Q: What are the target and the starting antibody Fv?

A: The target, a leucine-rich repeat sequence from a flowering plant: MLGSSSERDLMWNNITGSIPTEIGNIASLELLLLNGNQFSGSLPDEIGLLTKLKRLQVDENQLSGPIPISFANLTSVRHLHLNNNSFSGQIPSELSKLPNILHLLLDNNNFTGYLPPEFSNISSLRILYVPLIISNNFILYFWKL

The starting design: VH: QVQLVQSGAEVKKPGSSVKVSCKASGGTYRYDVISWVRQAPGQGLEWMGWIFLTNGIANYAQKFQGRVIITADESSNTAYMELNSLKSEDTAVYYCAKFNLQNLLTPRVSPERFRIIWGQGTMVTVSS VL: DIVLTQTPLSLPVSLGDQASISCRSSQSLDYDDEYSALHWYLQKPGQSPKLLIYKASNRASGVPDRFSGSGSGTDFTLKISRVEAEDLGVYFCSQLDELGIWTFGAGTKLELK

This is the structural model for those sequences.
């Protein structure tokens, strides 16, 4: 394990199991690319410790549980690709405070509740994919305010 | 193997409309789009718009907004492009192309996953 | 609006020559520090375009290794190390962004001297 590594790229493999909490110990991490695997269990809260993280891609897995509120601490993040999993609960409104977020992909999950109205105020956002209803539909939200 | 088969050539009068079809073979995935591009004789390629095959949400190039209507029939895996109020300047080969929008967003996509598949083209001639 | 400028517009060659085609963008095509949204296609006479190079430097499936792409930001190059007869035709660059908005260069005709 390279402690100074800024990247973890494991895209499109047949990796199973959970994402280890120790991922949060890699403070230099800028890219975490885990999409297209069979990861399961919940997202560790410890990902929120990765203040240099620019891109988190965990789409196309079997992840479940809520989006951790600690993801609001990802001050460098530009890309959150969480789509095509089994995430549940309320999408946290705190994600609206991410200062650099460009792409937020949340569709094709099991979220409940409402789309946080605060998301309409995210001036940095270029792409937002969310379900409005429990269905396979999604909304492309391209915004110029 | 994915193929796009377009409807046949058409000759149209100015002021009329044309509707070109594009049938995709193979599976359709959540973020697949059919994009429409035209090429006037001896000229380059000009993007017109795209549609998601799975939900029918479309995005149009500004030049064509209000004149072009792109639709999809998911059950037949077919997209349609209708161009209204035809002028002689609309004489062109009209292509459809299929690609996955999520692969545009994803870094380091392998050649096996990053595909842009083009239809054979449909000649539309607008003459009086 | 993004403008793509290809040079040259016509490139006469002999078989076996090295060929080089330039594509310049009016704006940076680097999306994030991870990729450039610049792609190359070959259109042979009477055929639809076919993808050669995606995201600046990646060969599409089935494309021979004599084709290579390079560049970042606003300046991109397609090279053919040894031109073969099947390579003749019109080469386009394009920008295809994360929203699926598509812009094309005017093309470069690769033809025999």
């Amino acid at each position: 394990m390279l402690g100074s590594s800024s990247e973890r790229d494991l895209m499109w493999n047949n990796i199973t199991g959970s994402i280890p909490t120790e991922i949060g110990n890699i403070a230099s991490l800028e890219l975490l690319l885990l999409n297209g695997n069979q990861f399961s269990g919940s997202l560790p809260d410890e990902i929120g410790l990765l203040t240099k993280l620019k891109r988190l891609q965990v789409d196309e897995n079997q992840l479940s549980g809520p989006i951790p509120i600690s993801f609001a601490n990802l001050t460098s993040v530009r890309h959150l690709h969480l789509n095509n999993n089994s995430f549940s609960g309320q999408i946290p409104s705190e994600l609206s405070k991410l200062p650099n977020i460009l792409h937020l992909l949340l569709d094709n999950n099991n979220f409940t509740g409402y789309l946080p109205p605060e998301f309409s105020n995210i001036s940095s956002l270029r792409i937002l994919y969310v379900p409005l209803i429990i269905s396979n539909n999604f909304i492309l939200y391209f915004w110029k305010l | 193997q994915v193929q796009l088969v377009q409807s046949g050539a058409e000759v149209k009068k100015p002021g009329s409309s044309v509707k070109v079809s594009c049938k995709a073979s193979g599976g359709t995935y959540r973020y697949d789009v059919i994009s429409w591009v035209r090429q006037a004789p001896g000229q380059g390629l000009e993007w017109m718009g795209w549609i998601f095959l799975t939900n029918g949400i479309a995005n149009y190039a500004q030049k064509f907004q209000g004149r072009v209507i792109i639709t999809a029939d998911e059950s037949s895996n077919t997209a349609y492009m209708e161009l209204n109020s035809l002028k002689s300047e609309d004489t062109a080969v009209y292509y459809c192309a299929k690609f996955n929008l999520q692969n545009l967003l994803t870094p380091r996509v392998s050649p096996e996953r990053f595909r842009i598949i083009w239809g054979q083209g449909t000649m539309v001639t607008v003459s009086s | 609006d993004i403008v793509l400028t290809q040079t040259p517009l016509s490139l006469p060659v002999s078989l076996g020559d090295q060929a080089s085609i330039s594509c310049r963008s009016s704006q940076s095509l680097d999306y994030d520090d991870e990729y450039s949204a610049l792609h190359w296609y070959l259109q042979k006479p009477g055929q639809s375009p076919k993808l050669l190079i995606y995201k600046a430097s990646n060969r599409a499936s089935g494309v021979p290794d004599r084709f290579s792409g390079s560049g970042s930001g606003t300046d991109f190059t397609l090279k053919i190390s040894r031109v073969e007869a099947e390579d003749l035709g019109v080469y386009f660059c394009s920008q295809l962004d994360e929203l699926g908005i598509w812009t094309f260069g005017a093309g470069t005709k690769l033809e025999l001297k």

Q: Where do they meet?

A: On the target's strands and neighboring loops, a surface with acidic E7 and D9, basic R55, R78 and R126, and nonpolar W12 and I127. Binder residues carry a VH or VL label, and all others are the target's. Numbering is sequential along each chain, not an antibody scheme. All structures and binding effects here come from computation rather than experiment.

Q: What do VH R30V and VH V109F do together?

A: They bring a large predicted loss. In CDR-H1, VH R30 forms a salt bridge with D107 and lies against N108 and F138, while valine only grazes D107 and N108. In CDR-H3, VH V109 rests on W12, but phenylalanine finds no stable contact. Either change could be responsible, and the start remains the running best.

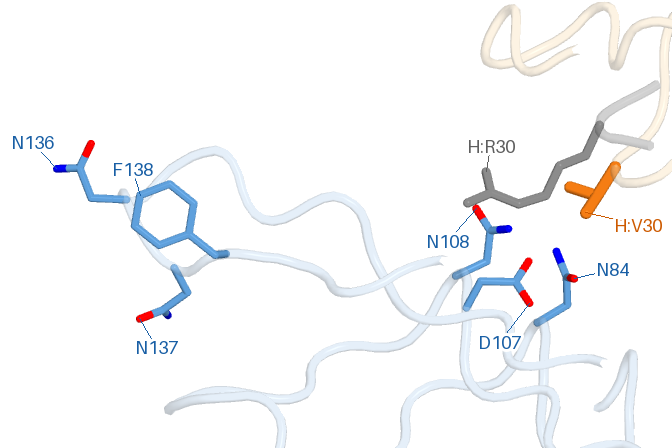
VH R30V near D107, N108 and F138, with the old side chain gray, the new one orange and target residues blue. The close-ups each come from a single predicted structure, whose polar contacts are dashed; the description keeps to bonds found in a majority of the models.

Q: What about VH N55D, in CDR-H2?

A: Predicted affinity is about unchanged. Aspartate gives up asparagine's contact with F138, and some hydrogen bonds shift elsewhere. That contact seems dispensable, and the change is not kept.

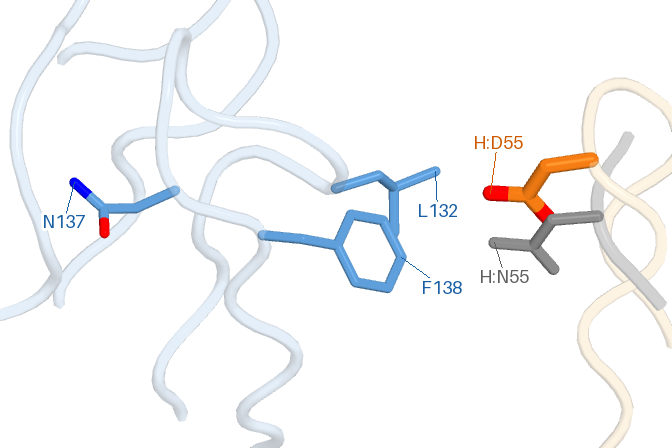
VH N55D near N137 and F138.

Q: And VL L99R, in CDR-L3?

A: It is computed to be neutral and is dropped. Leucine lies against I127 and F142, whereas arginine puts a positive charge near R126. The VH R30 salt bridge also goes. The contacts do not explain why this costs so little.

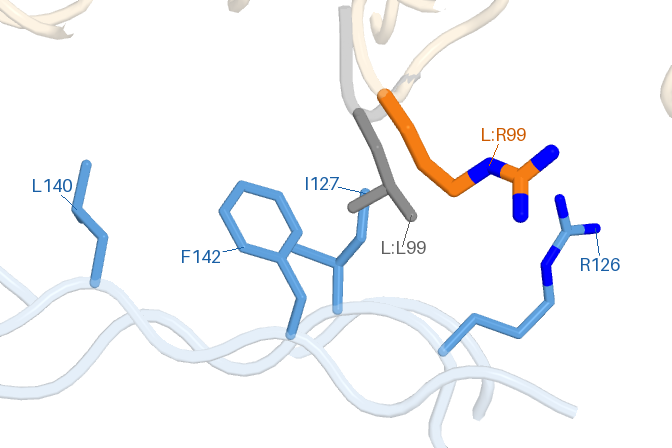
VL L99R near R126, I127 and F142.

Q: How does VH I57Y fare?

A: There is no clear predicted gain or loss. Neither residue at this CDR-H2 position keeps hold of the target, so the larger ring apparently has nothing to add. Isoleucine stays.

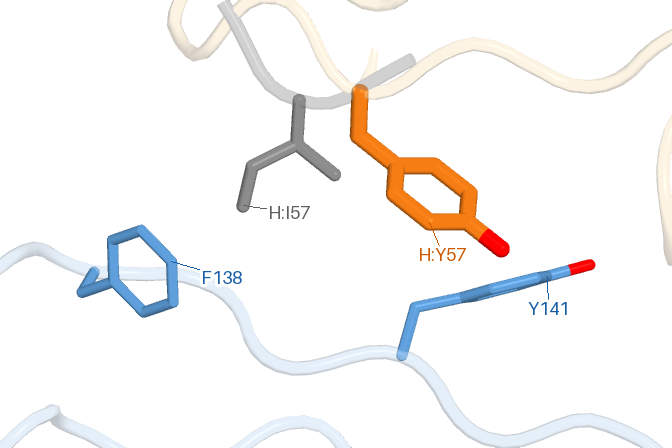
VH I57Y with F138 and Y141.

Q: Suppose VH L101I is paired with VL D33S?

A: Predicted affinity holds level, and neither is kept. In CDR-H3, leucine only brushes Y129, and isoleucine loses that touch. The CDR-L1 position makes no lasting contact as aspartate or serine, so little is at stake.

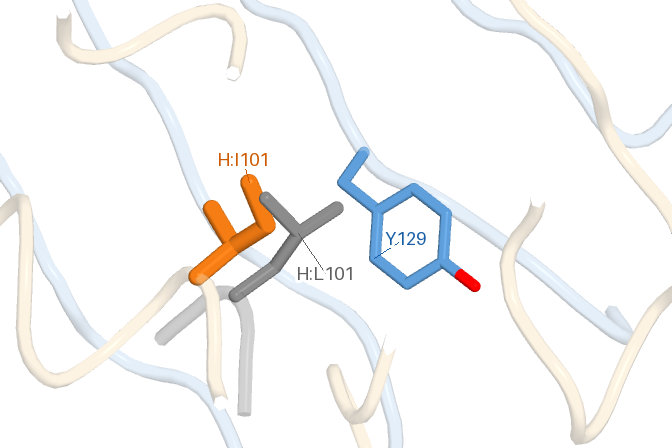
VH L101I near Y129.

Q: What happens with VH R108D?

A: This is a poorer predicted binder and is set aside. The CDR-H3 arginine forms salt bridges with E7 and D9. Aspartate touches M11 but loses both bridges and sits near D9, so repulsion probably contributes. VH Y31 also loses its hydrogen bonds to N83 and N84.

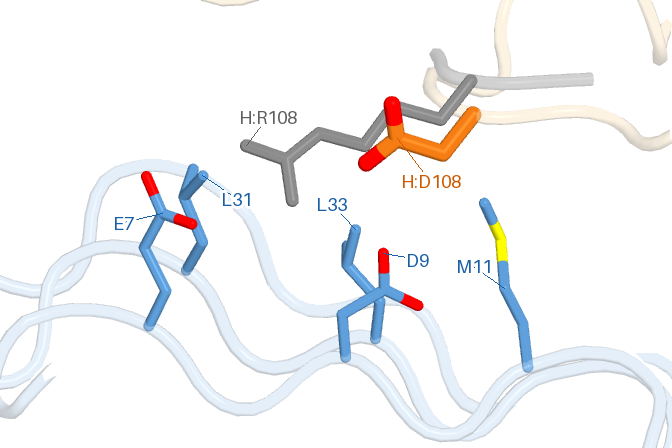
VH R108D near E7, D9 and M11.

Q: And VL D32I, in CDR-L1?

A: Predicted affinity hardly moves. Aspartate bridges to R55 and R78 and hydrogen-bonds to H79, while isoleucine merely leans on H79. Exposed salt bridges can be worth little, because pairing the charges costs them favorable contact with water. The running best is still the start.

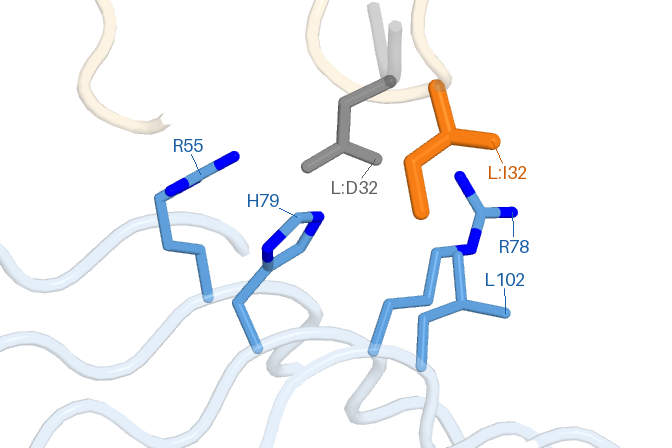
VL D32I near R55, R78 and H79.

Q: What does VL E98D do?

A: Predicted affinity rises. In CDR-L3, glutamate already touches H103 and I127 and forms a salt bridge with R126. Aspartate, one carbon shorter, keeps these and adds a hydrogen bond to H103. VL D97 now also bridges to R126, and VL L99 settles against it, suggesting that the shorter acid seats the loop more snugly. This becomes the running best, so further changes build on it.

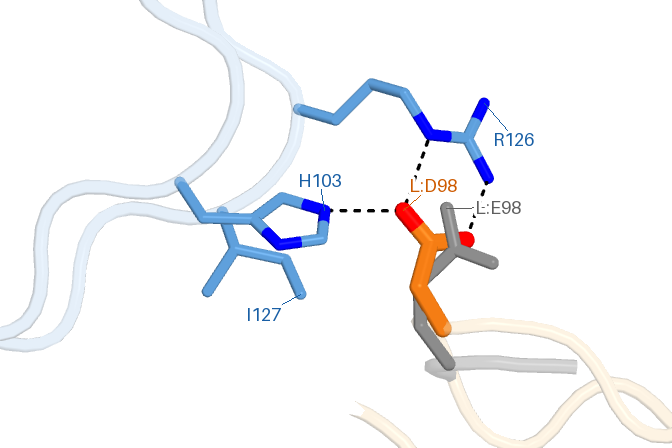
VL E98D near H103, R126 and I127.

Q: How about VL Y35A?

A: The change is computed to make little difference and is not kept. This CDR-L1 tyrosine only skims R55, and alanine makes no lasting contact. The ring appears to contribute little.

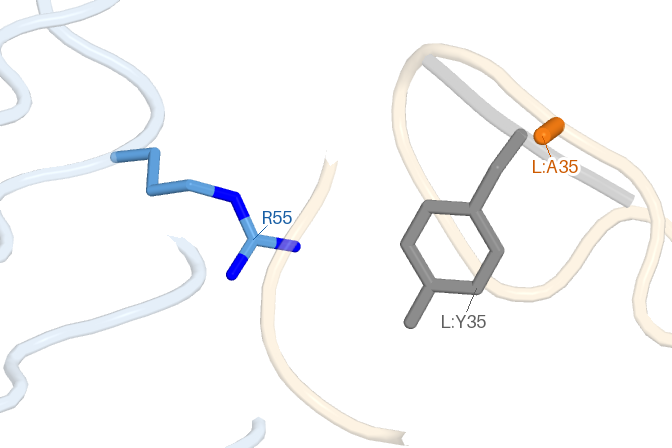
VL Y35A near R55.

Q: And VL D98N?

A: Predicted affinity falls sharply, and the complex can no longer be modelled with confidence. Asparagine is about aspartate's size but lacks the charge that pairs with R126. That may matter, though no reliable structure is available to confirm the cause. Aspartate stays.

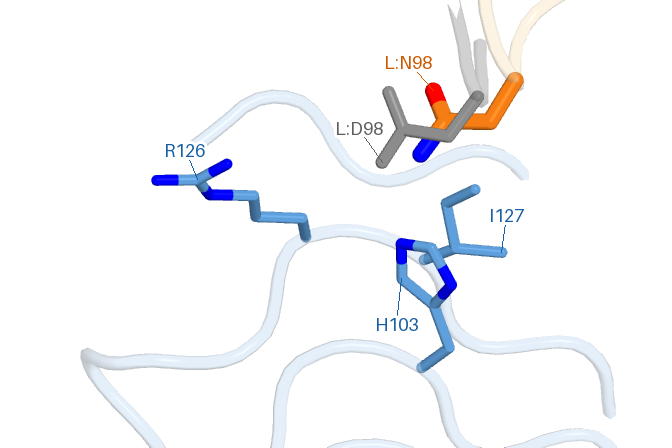
VL D98N with H103, R126 and I127.

Q: What comes of VH Y31F with VH R108Y?

A: The pair is computed to be strongly unfavorable, with no trustworthy binding pose, and is discarded. In the running best, VH Y31 of CDR-H1 hydrogen-bonds to N83 and D107 and lies against Y129. Phenylalanine lacks its hydroxyl, while tyrosine at VH 108 cannot form salt bridges with E7 and D9. The two effects cannot be separated.

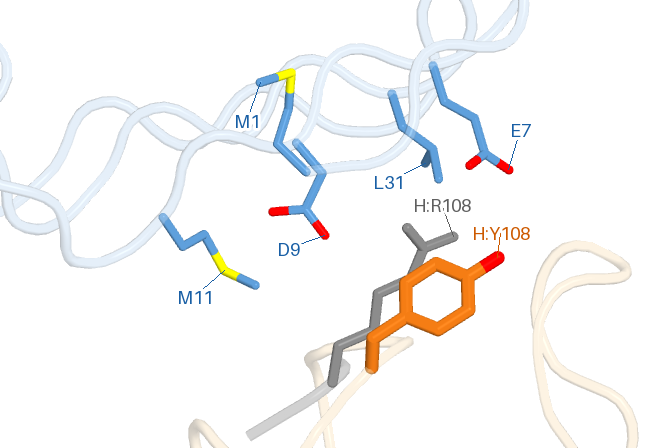
VH R108Y with E7, D9 and M11.

Q: What about VH R108K with VL D32W?

A: The design matches the running best in predicted affinity and does not replace it. Lysine keeps only the bridge to E7. Tryptophan trades aspartate's polar bonds for packing against H79, L102 and H103. Meanwhile VL D33 pairs with R78 and VL E34 with R55, so neighboring acids may compensate.

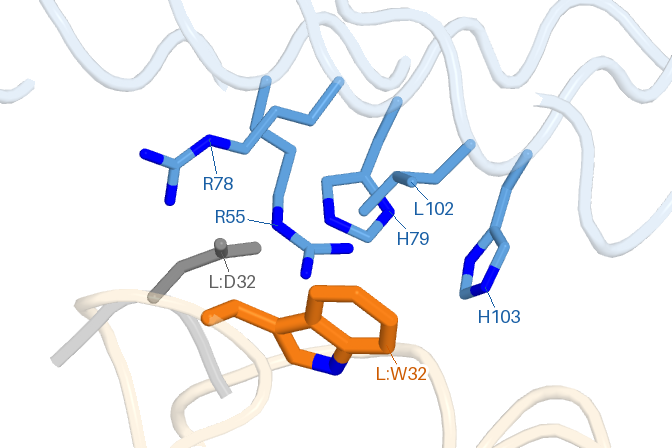
VL D32W near R55, R78, H79, L102 and H103.

Q: And VH T106I with VH V109I, both in CDR-H3?

A: Neither a gain nor a loss is predicted. Isoleucine at VH 106 gives up threonine's hydrogen bond to Q57 but touches M11, and both positions still rest on W12. That patch seems to accept slightly larger aliphatic groups without rewarding them. The pair is dropped.

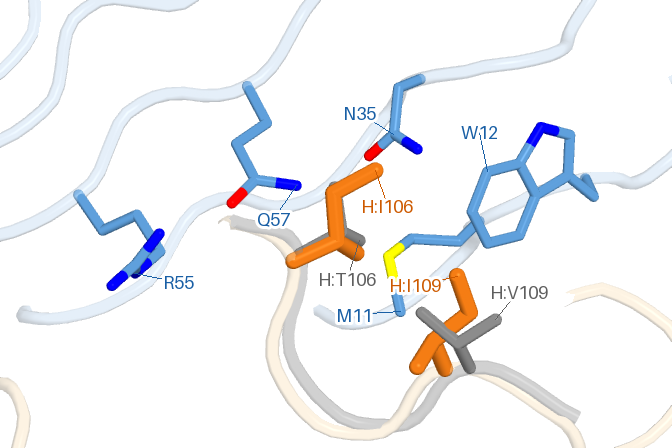
VH T106I and VH V109I near M11, W12 and Q57.

Q: How do VH L105T and VH R108F fare?

A: Predicted affinity stays much the same, and neither is kept. Threonine preserves the CDR-H3 backbone hydrogen bond to R55 and contact with H103, but loses H81, L105 and I127. Phenylalanine replaces the salt bridges with packing on D9, L31 and L33. A positive charge at VH 108 therefore seems optional, at least in this pairing.

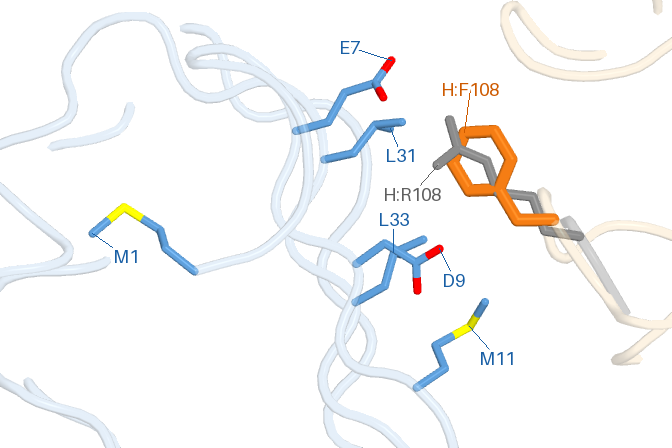
VH R108F near D9, L31 and L33.

Q: What about VH P107Q with VH R113N?

A: The result is a predicted loss, and the running best stands. Glutamine stays against R55, like proline, and adds a backbone hydrogen bond to Q57, but VH T106 loses its own bond there. Asparagine gives up arginine's contact with W12, and VH V109 leaves W12 too. Lost packing or a looser CDR-H3 without proline could be responsible.

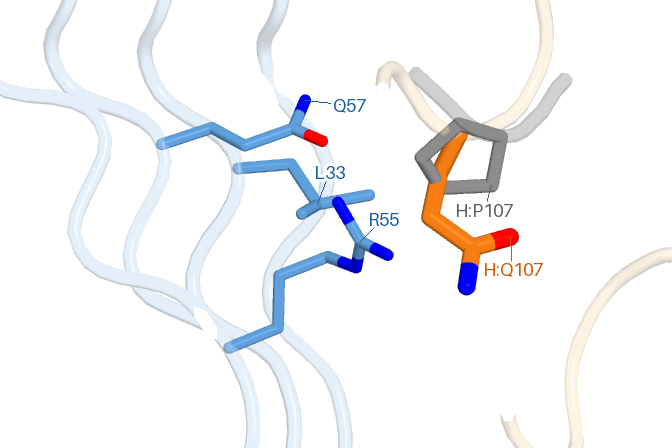
VH P107Q near L33, R55 and Q57.

Q: And VH L105W with VL D98Q?

A: Predicted affinity falls, so both are discarded. Tryptophan keeps leucine's partners. Glutamine still touches H103 but loses the hydrogen bond to it and the bridge to R126, and VL D97 and VL L99 also release R126. This points toward the missing acid, although tryptophan's share is unknown.

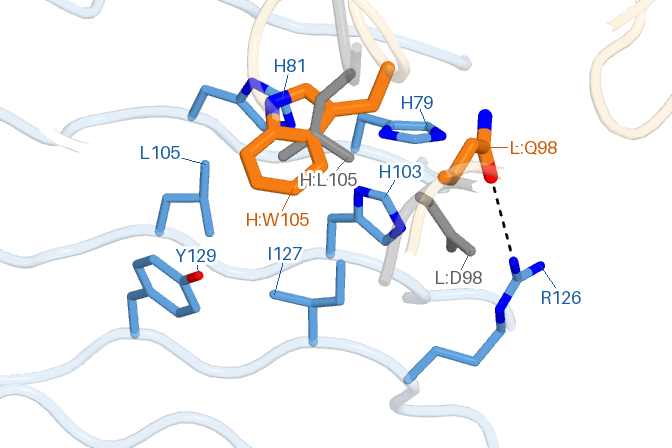
VH L105W and VL D98Q near H81, H103, R126 and I127.

Q: What do VH L101N and VH Q102L do?

A: Together they make a better predicted binder and become the running best. In CDR-H3, asparagine turns a glancing contact with Y129 into a hydrogen bond. Leucine gives up glutamine's hydrogen bonds to D59 and N83, only brushing that area, while VH Y31 regains its bond to N84. The Y129 bond is a plausible reason, but neither change is isolated.

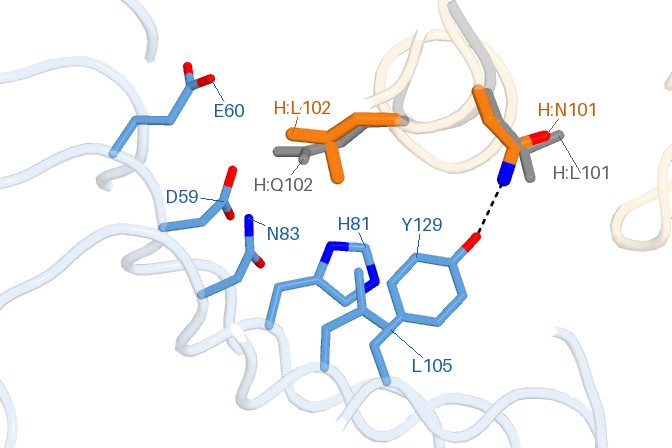
VH L101N and VH Q102L near D59, N83 and Y129.

Q: Which design is best overall?

A: That one, carrying VL E98D, VH L101N and VH Q102L. It has a confidently modelled interface and a large predicted gain over the start.

Its sequence: VH: QVQLVQSGAEVKKPGSSVKVSCKASGGTYRYDVISWVRQAPGQGLEWMGWIFLTNGIANYAQKFQGRVIITADESSNTAYMELNSLKSEDTAVYYCAKFNNLNLLTPRVSPERFRIIWGQGTMVTVSS VL: DIVLTQTPLSLPVSLGDQASISCRSSQSLDYDDEYSALHWYLQKPGQSPKLLIYKASNRASGVPDRFSGSGSGTDFTLKISRVEAEDLGVYFCSQLDDLGIWTFGAGTKLELK

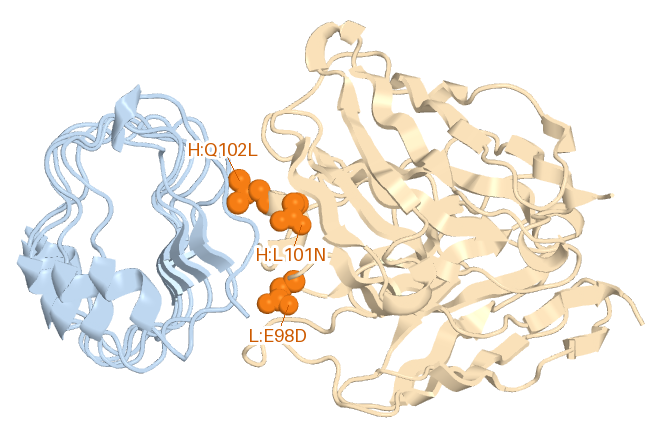
The whole final complex, with the target pale blue, the binder pale orange and side chains that differ from the start as orange spheres.

Q: What does this target want from a binder?

A: Most clearly, the predictions favor a short acid at VL 98, reaching both H103 and R126. Aspartate outperforms glutamate, and both designs with an amide there lose predicted affinity. They also favor asparagine at VH 101, bonding to Y129, paired with leucine at VH 102.

The modelled interface further rests on VH Y31 bonding to N83, N84 and D107, the VH 105 backbone bonding to R55, and VH V109 and VH R113 covering W12. VH R30, VH Y31, VH P107 and VH R113 are safest retained, as is a small aliphatic residue at VH 109, though this evidence comes from paired changes.

VL 32 tolerates nonpolar side chains, and VH 108 accepts arginine or, in the pairings seen, lysine or phenylalanine. The predictions argue against aspartate at VH 108, beside E7 and D9, and against removing the charge that faces R126 from VL 98.